Biochemist: How does a small helical protein grip a surface where acidic side chains crowd around a few hydrophobic ones and some exposed backbone? That is the problem at this site on a cupin domain protein from Acinetobacter.

The target sequence is MTTENFDGNTVFDKGITSEEFAVFFTGTSYRSDLSTDPVEISNITFSPSARTKWHYHHTAEILLITGGTGWHQEDGQPAQRIQAGDVINVKAGTKHWHGASKDNWLSHIAITVPGENTATDIFDDVSDEEYNQLA

The starting binder, 84 residues long, is GINLEDKARELEGIRRLLKKLKKYMKKHGIPESSINDPEELYKILYEFIKELLKDRGIMHVPEKQFEKHVKEIQEKVIEFLKNQ

The two are predicted to dock like this:
Amino acid sequence: MTTENFDGNTVFDKGITSEEFAVFFTGTSYRSDLSTDPVEISNITFSPSARTKWHYHHTAEILLITGGTGWHQEDGQPAQRIQAGDVINVKAGTKHWHGASKDNWLSHIAITVPGENTATDIFDDVSDEEYNQLA
Amino acid sequence: GINLEDKARELEGIRRLLKKLKKYMKKHGIPESSINDPEELYKILYEFIKELLKDRGIMHVPEKQFEKHVKEIQEKVIEFLKNQ
Repeated sequence: MTTENFDGNTVFDKGITSEEFAVFFTGTSYRSDLSTDPVEISNITFSPSARTKWHYHHTAEILLITGGTGWHQEDGQPAQRIQAGDVINVKAGTKHWHGASKDNWLSHIAITVPGENTATDIFDDVSDEEYNQLA
Repeated sequence: GINLEDKARELEGIRRLLKKLKKYMKKHGIPESSINDPEELYKILYEFIKELLKDRGIMHVPEKQFEKHVKEIQEKVIEFLKNQ
């Protein structure tokens, strides 16, 4: 678990492409559901430049970055560089996106905080133009 | 640029989607041969993917993004079936 020369091979099961969730992403991502009971925990791996769309969840989400480098951005805020070792707490209803850097993969554990409504709303793409302006 | 292990993960992702599609088609009385007609395949996928997203709690997807997504899946399915 290191930021240097991360090649997308993950400690936790990398899984398979998320075809049913692909509307959620730009580029290629992989997903393994590590646990569903008592808490939903998944491993998500993004190939270089792959990223989510703008979205929010109705409950909070915790991201544990386990490999590589990337970006996390909440609506109305500048994008923040993220890397292996970072922990990101996303409050319920916070419109955001995250994904891999241009030059590296990104892998993270996603923990969905339980609640009565764990639904997700999807919004616009993070365009190539917007993405390519990040350093 | 994709290594062999990641290519296998992509093929398995498509294979599992097709398994779910076949269950959906059987449930709705849709003949398996319908997937051989690109126009029918698109229509079947459109409703199938809509149901999958609803079941996963995805409440809002802009219509044009959804249509693009369905077309991309259609292309992957057609390519996968050609190479069997």

Structural biologist: Every structure and outcome here is predicted by a model, and none is measured. Changes are always in the binder, and each mutant is compared with the parent, the best design so far.

Biochemist: Take Q65N with E79D. In helix 4, Q65 hydrogen-bonds to the target's K53 and F123 backbone, while E79 has no steady partner.

Structural biologist: The mutant ranks about level, so the parent stays. The shorter N65 keeps the backbone bond but loses K53, suggesting that this contact is dispensable.

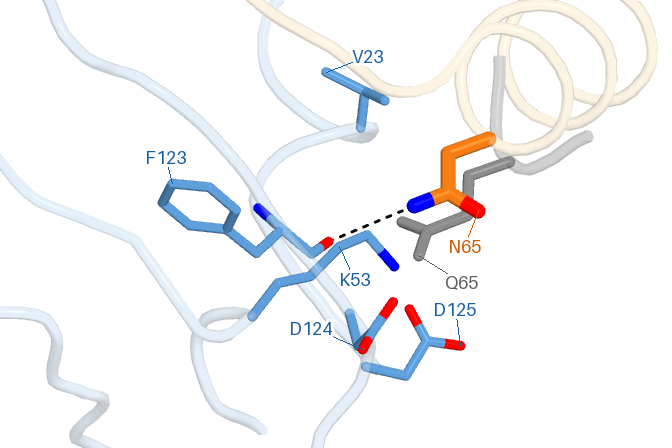
Q65N beside target K53 and F123, with the old side chain gray, the new one orange and target residues blue. Here and below, any dashes link polar atoms that lie close in one sampled model; the description keeps to bonds found in a majority of the models.

Biochemist: What about E10S, G13Q, I14Y and I58W? In helix 1, E10 contacts the target's T17 and Y30, G13 grazes the surface and I14 rests on E19. In the loop after helix 3, I58 lies against target F21 and I122.

Structural biologist: It ranks far worse, with no reliable binding arrangement. Three side chains grow, so crowding is plausible, but no single change can be blamed.

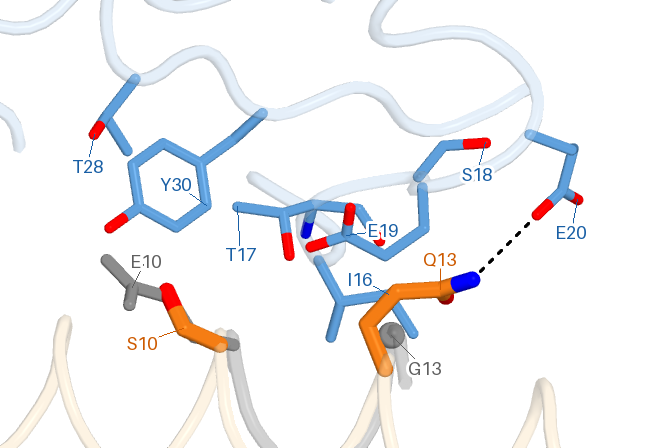
G13Q and E10S near target I16, T17, E19 and Y30.

Biochemist: And E10Q with I58V, at two of those same positions?

Structural biologist: This pair comes out ahead in the prediction and becomes the parent. Q10 keeps the hydrogen bond to target Y30, packs against its ring and adds a backbone bond with T17. V58 retains target I122 and trades F21 for F24. Shedding a negative charge near an acidic surface may help, though either change could be responsible.

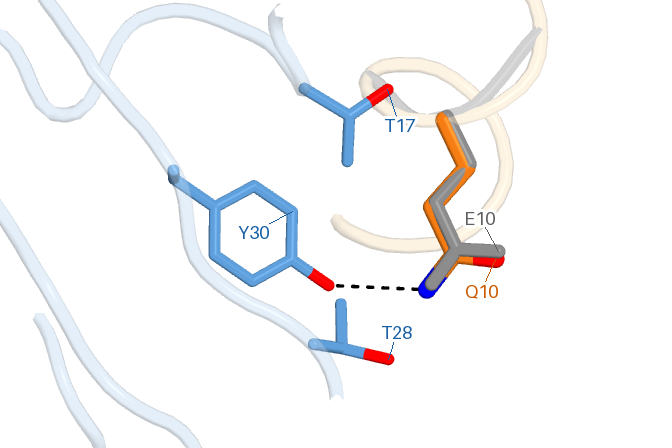
E10Q with target T17, T28 and Y30.

Biochemist: Consider L53E, R56M, H60R and H69F. In helix 3, L53 touches target V23, and R56 pairs with E20 and leans on F21. The loop's H60 bonds backbone to backbone with target I122, and H69 in helix 4 bonds to the target backbone at E19, E20 and V23.

Structural biologist: They are computed to be strongly unfavorable, and the model cannot place the binder with confidence. Phenylalanine cannot make histidine's side-chain hydrogen bonds, and E53 puts charge at a hydrophobic contact. Either might contribute.

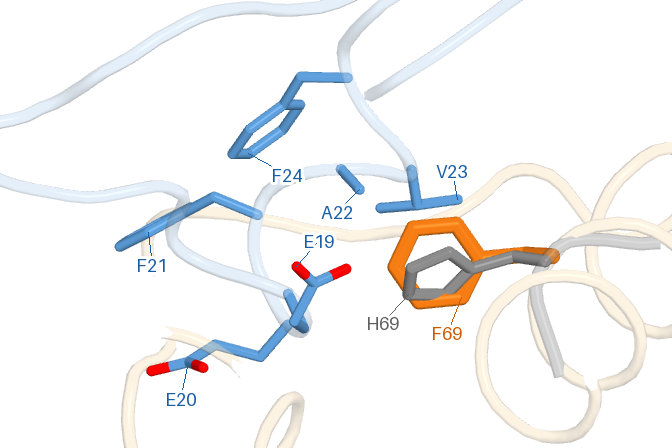
H69F, laid onto the parent's pose, against target residues E19 to F24.

Biochemist: How do D6P and R9Q fare in helix 1? D6 forms a salt bridge with target K14. R9 forms one with D13, bonds to the G15 backbone and lies across K14, I16 and Y30.

Structural biologist: Predicted affinity decreases sharply. Neither new residue holds the target, and binder Q10 loses its bonds to T17 and Y30. The lost charge pairs, or proline distorting the helix, could release this end.

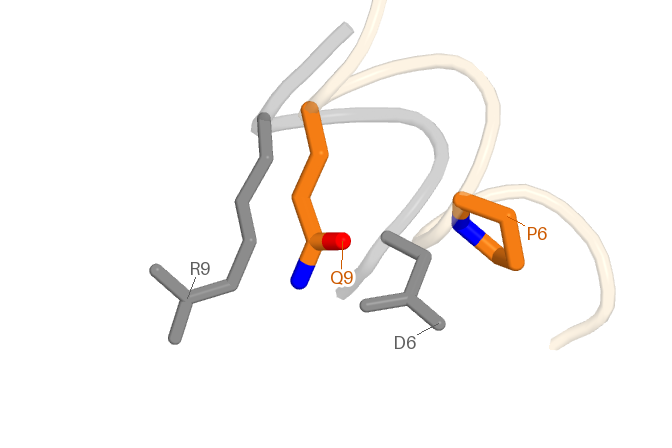
R9Q and D6P, with the old binder laid onto the new pose and no target residue close enough to draw.

Biochemist: What of E12I and M59F? E12 touches target I16, while M59, in the loop, touches A119 and bonds to the T120 backbone.

Structural biologist: The mutant ranks worse. The packing partners remain, but the T120 bond disappears, as does binder Q10's backbone bond with T17. Perhaps the rigid ring pulls the loop out of line.

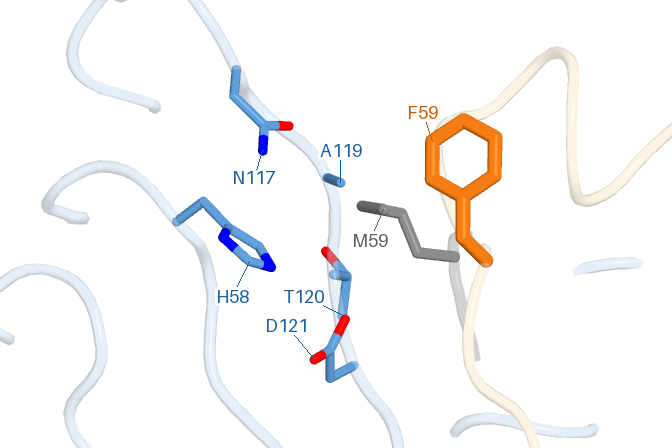
M59F near target H58, A119, T120 and D121.

Biochemist: Suppose we make I14V and R16W, which sit on the target's E19 and I16 respectively.

Structural biologist: Predicted affinity is essentially unchanged, and the parent stays. Each keeps its partner, so these spots seem to allow some variation in size.

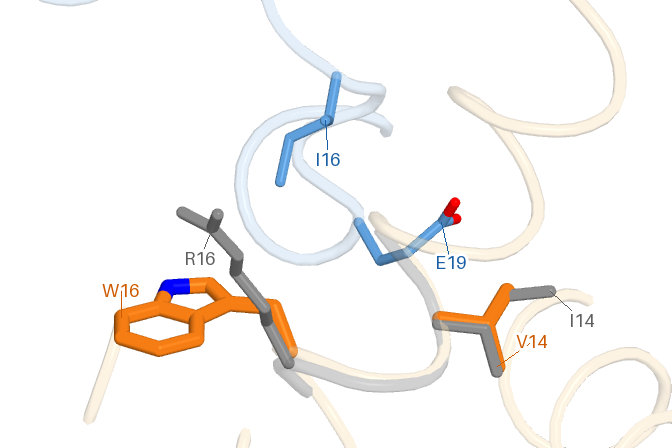
I14V and R16W beside target I16 and E19.

Biochemist: Then E12Y, P62I, Q65R and K76R? In the parent these meet the target's I16, F123, K53 and E19 respectively, and Q65 also bonds to the F123 backbone.

Structural biologist: That mutant comes out far behind in the prediction. Y12 and R76 keep their partners, I62 extends to target D124, and R65 swaps its old bonds for salt bridges with D124 and D125. Binder H69 loses its packing on E20. Removing proline may loosen the loop, but the contacts don't explain so large a drop.

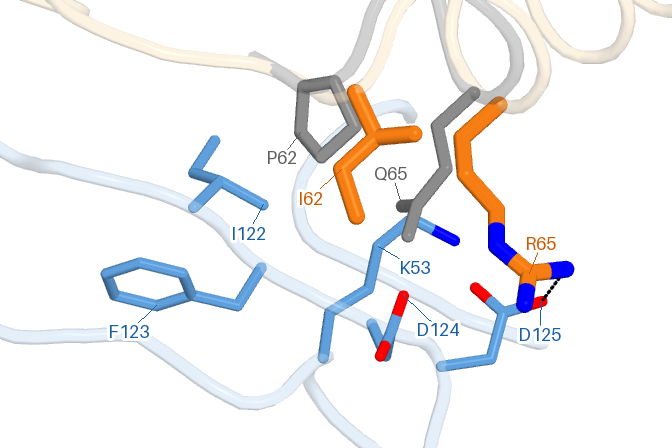
Q65R and P62I near target K53, F123, D124 and D125.

Biochemist: How about R9Q, I14L, L53K and K68V? R9 spans the target's D13 to I16, I14 touches E19, L53 touches V23, and K68 has no steady contact.

Structural biologist: The set ranks far worse and yields no dependable pose. R9Q and a charge at binder position 53 are both suspects, each echoing an earlier large loss.

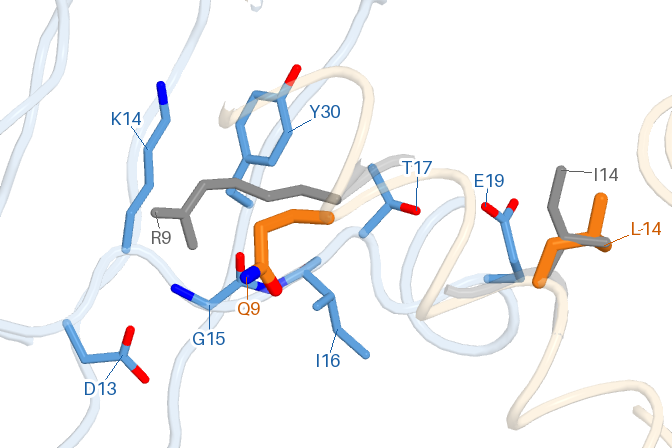
R9Q and I14L, laid onto the parent's pose, near target D13, K14, I16 and E19.

Biochemist: What happens with M59R and I73R? M59 holds target A119 and the T120 backbone, and I73, in helix 4, only brushes E19.

Structural biologist: Predicted affinity increases, and both are carried forward. R59 preserves the methionine's contacts, while R73 gains a salt bridge with target E19. Long, flexible, positive side chains probably suit these acidic surroundings, though the two share the credit.

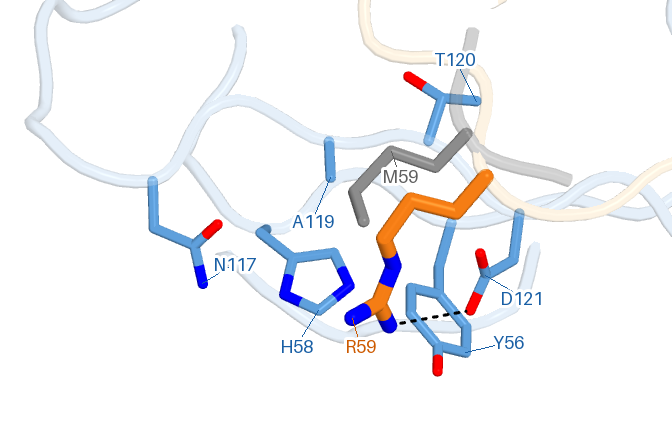
M59R among target H58, A119, T120 and D121.

Biochemist: Now E12K, H60R, Q65H and Q74A. E12 touches target I16, H60 meets D121 and the I122 backbone, Q65 bonds to K53 and the F123 backbone, and Q74 has no regular partner.

Structural biologist: The combination is computed to be favorable and becomes the parent. K12 stays on target I16, R60 adds F123 packing and further bonding to the I122 backbone, and H65 rests on K53 and bonds to D124. Binder R16 gains a salt bridge with E20, while V58 leaves F24. The added positive charge may help. Evidently H60R is tolerable here, despite its earlier company.

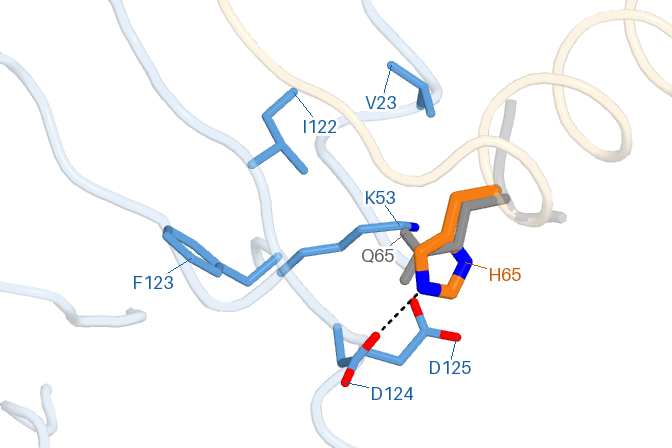
Q65H with target K53, F123, D124 and D125.

Biochemist: And R9D, L17K, F66Y and R73N? R9 and R73 pair with the target's D13 and E19, L17 in helix 1 lies on E19 and E20, and F66 grazes V23.

Structural biologist: Predicted affinity decreases steeply. D9 keeps only target Y30, N73 loses contact, and binder D6 lets go of K14 and Y30. Y66 still only grazes V23. New salt bridges, from binder K17 to E19 and R56 to D33, apparently cannot make up for the lost arginines.

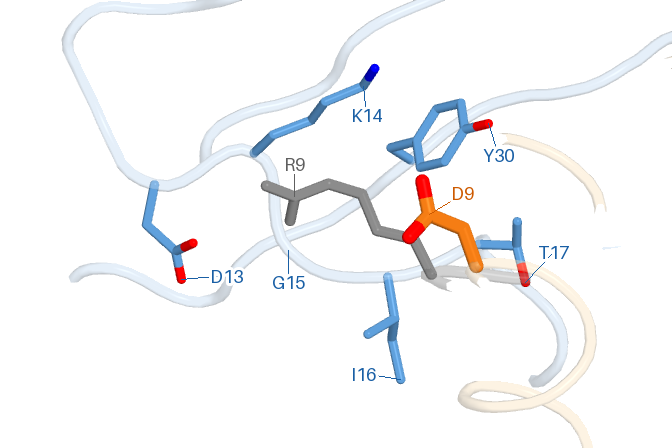
R9D near target D13, K14, I16 and Y30.

Biochemist: Take I14T, R16E, P62K and H69Y. I14 touches target E19, R16 pairs with E20, P62 rests on F123, and H69 bonds to the E20 and V23 backbone.

Structural biologist: It comes out behind in the prediction. T14 hardly reaches target E19, E16 loses the E20 bridge, and K62 leaves F123 to pair with D124. Y69 bonds to the E19 and E20 backbone but no longer to V23. With so much altered, the cause is unclear.

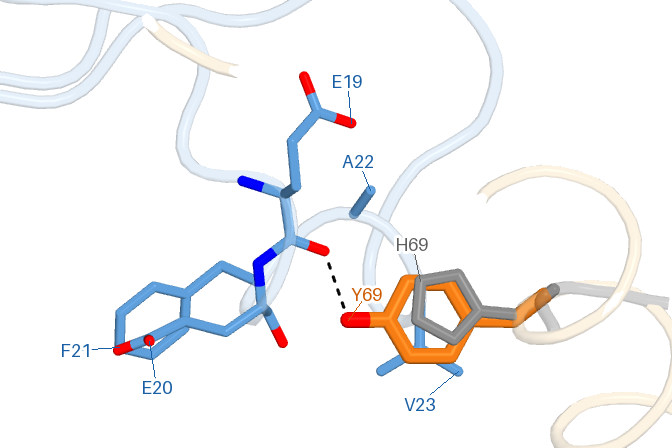
H69Y against target residues E19 to V23.

Biochemist: What if H69Y comes only with K68E, where the lysine has no steady partner?

Structural biologist: This also ranks worse. Y69 again loses the V23 backbone bond, and binder L17 and L53 slip off target E20 and F21. E68 makes no lasting contact, so the larger ring probably disturbs its neighbors, although the added negative charge could matter too.

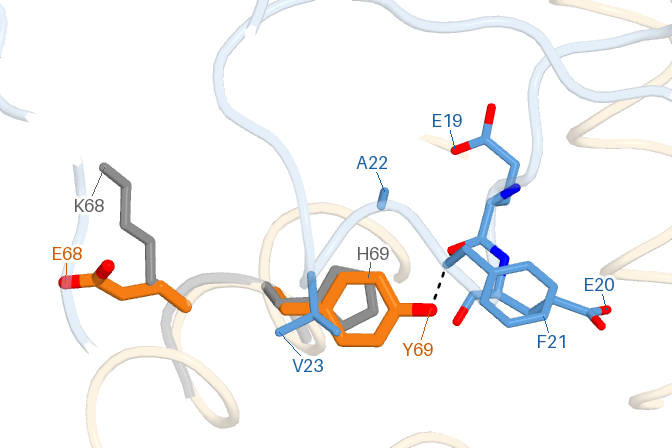
H69Y and K68E near target E19, E20 and V23.

Biochemist: Consider K12L, V61H, H69M and R73H. K12 touches target I16, the loop's V61 touches I122, H69 has its backbone bonds, and R73 pairs with E19.

Structural biologist: The prediction is unfavorable. L12 keeps target I16, but H61 scarcely reaches I122 and H73 holds E19 by hydrogen bonding instead of a salt bridge. M69 packs on A22 and V23 without bonding to the backbone. Each of those losses could contribute.

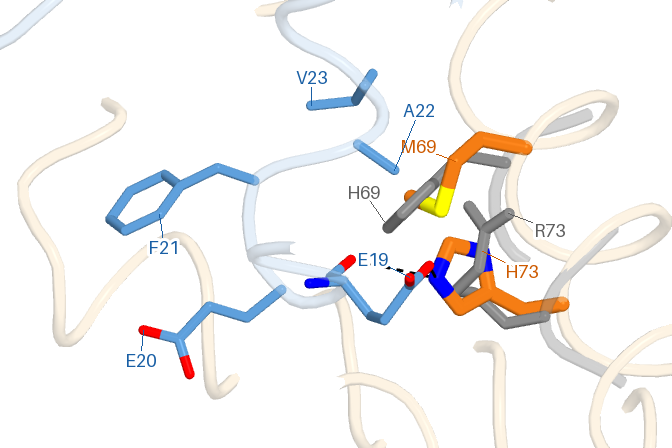
H69M and R73H beside target E19, E20, A22 and V23.

Biochemist: How about L17F with H69Y? L17 covers target E19 and E20, next to the backbone that H69 holds.

Structural biologist: Predicted affinity decreases. F17 keeps only E19, Y69 again misses the V23 backbone, and binder L53 leaves F21. The repeated pattern suggests that histidine fits better, though tyrosine never appears alone.

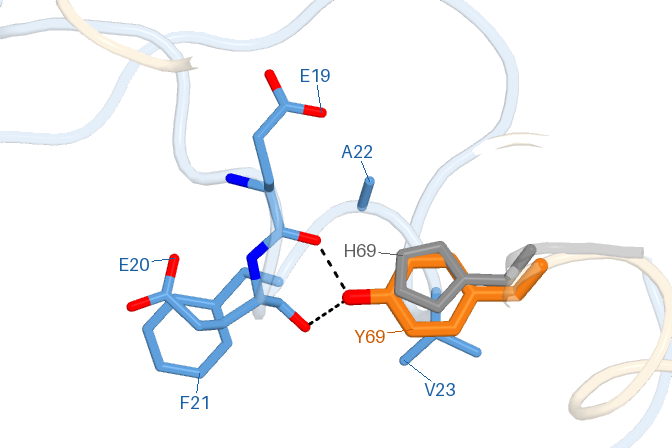
H69Y with target E19, E20, F21 and V23.

Biochemist: And K12A with R56Q? K12 touches target I16. R56 pairs with E20 and leans on F21, but sits near the target's positive R31.

Structural biologist: The mutant ranks about the same, so the parent stays. A12 keeps I16 and Q56 keeps F21. Losing the salt bridge may be offset by relief from repulsion.

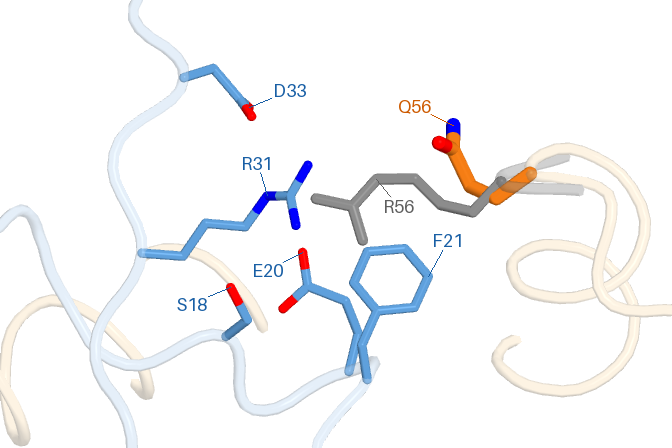
R56Q near target E20, F21 and R31.

Biochemist: Which design is best overall?

Structural biologist: The one carrying E10Q, E12K, I58V, M59R, H60R, Q65H, I73R and Q74A. It ranks far better than the start, with a confidently predicted interface in which R59 also reaches target H58 and D121.

Its sequence is GINLEDKARQLKGIRRLLKKLKKYMKKHGIPESSINDPEELYKILYEFIKELLKDRGVRRVPEKHFEKHVKERAEKVIEFLKNQ

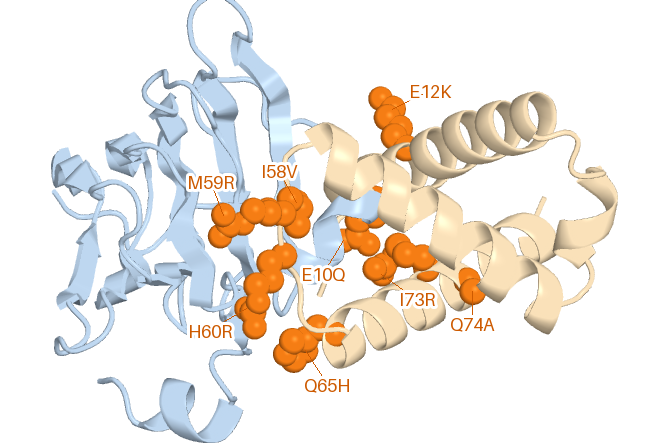
The final complex, with the target pale blue, the binder pale orange and side chains that differ from the start as orange spheres.

Biochemist: So what does this target want?

Structural biologist: The predictions favor three anchors, though bundled changes leave individual credit uncertain. In helix 1, D6 and R9 supply opposite charges for the target's K14 and D13, and neutral Q10 bonds to Y30. The loop pairs its backbone with target T120 and I122, using small hydrophobic V58 and V61, arginines at 59 and 60, and P62 against F123. Around target E19 to V23, the binder offers leucines at 17 and 53, H69 for the exposed backbone, and positive R16, K20, R73 and K76 for the glutamates.

Binder positions 12 and 56 look more forgiving. The predictions argue against replacing R9 or H69, charging position 53, putting proline at 6, or placing large rings at 58 or 59. Extra salt bridges alone do not guarantee a predicted gain, and positive charge seems most useful where it leaves the backbone bonds and packing intact.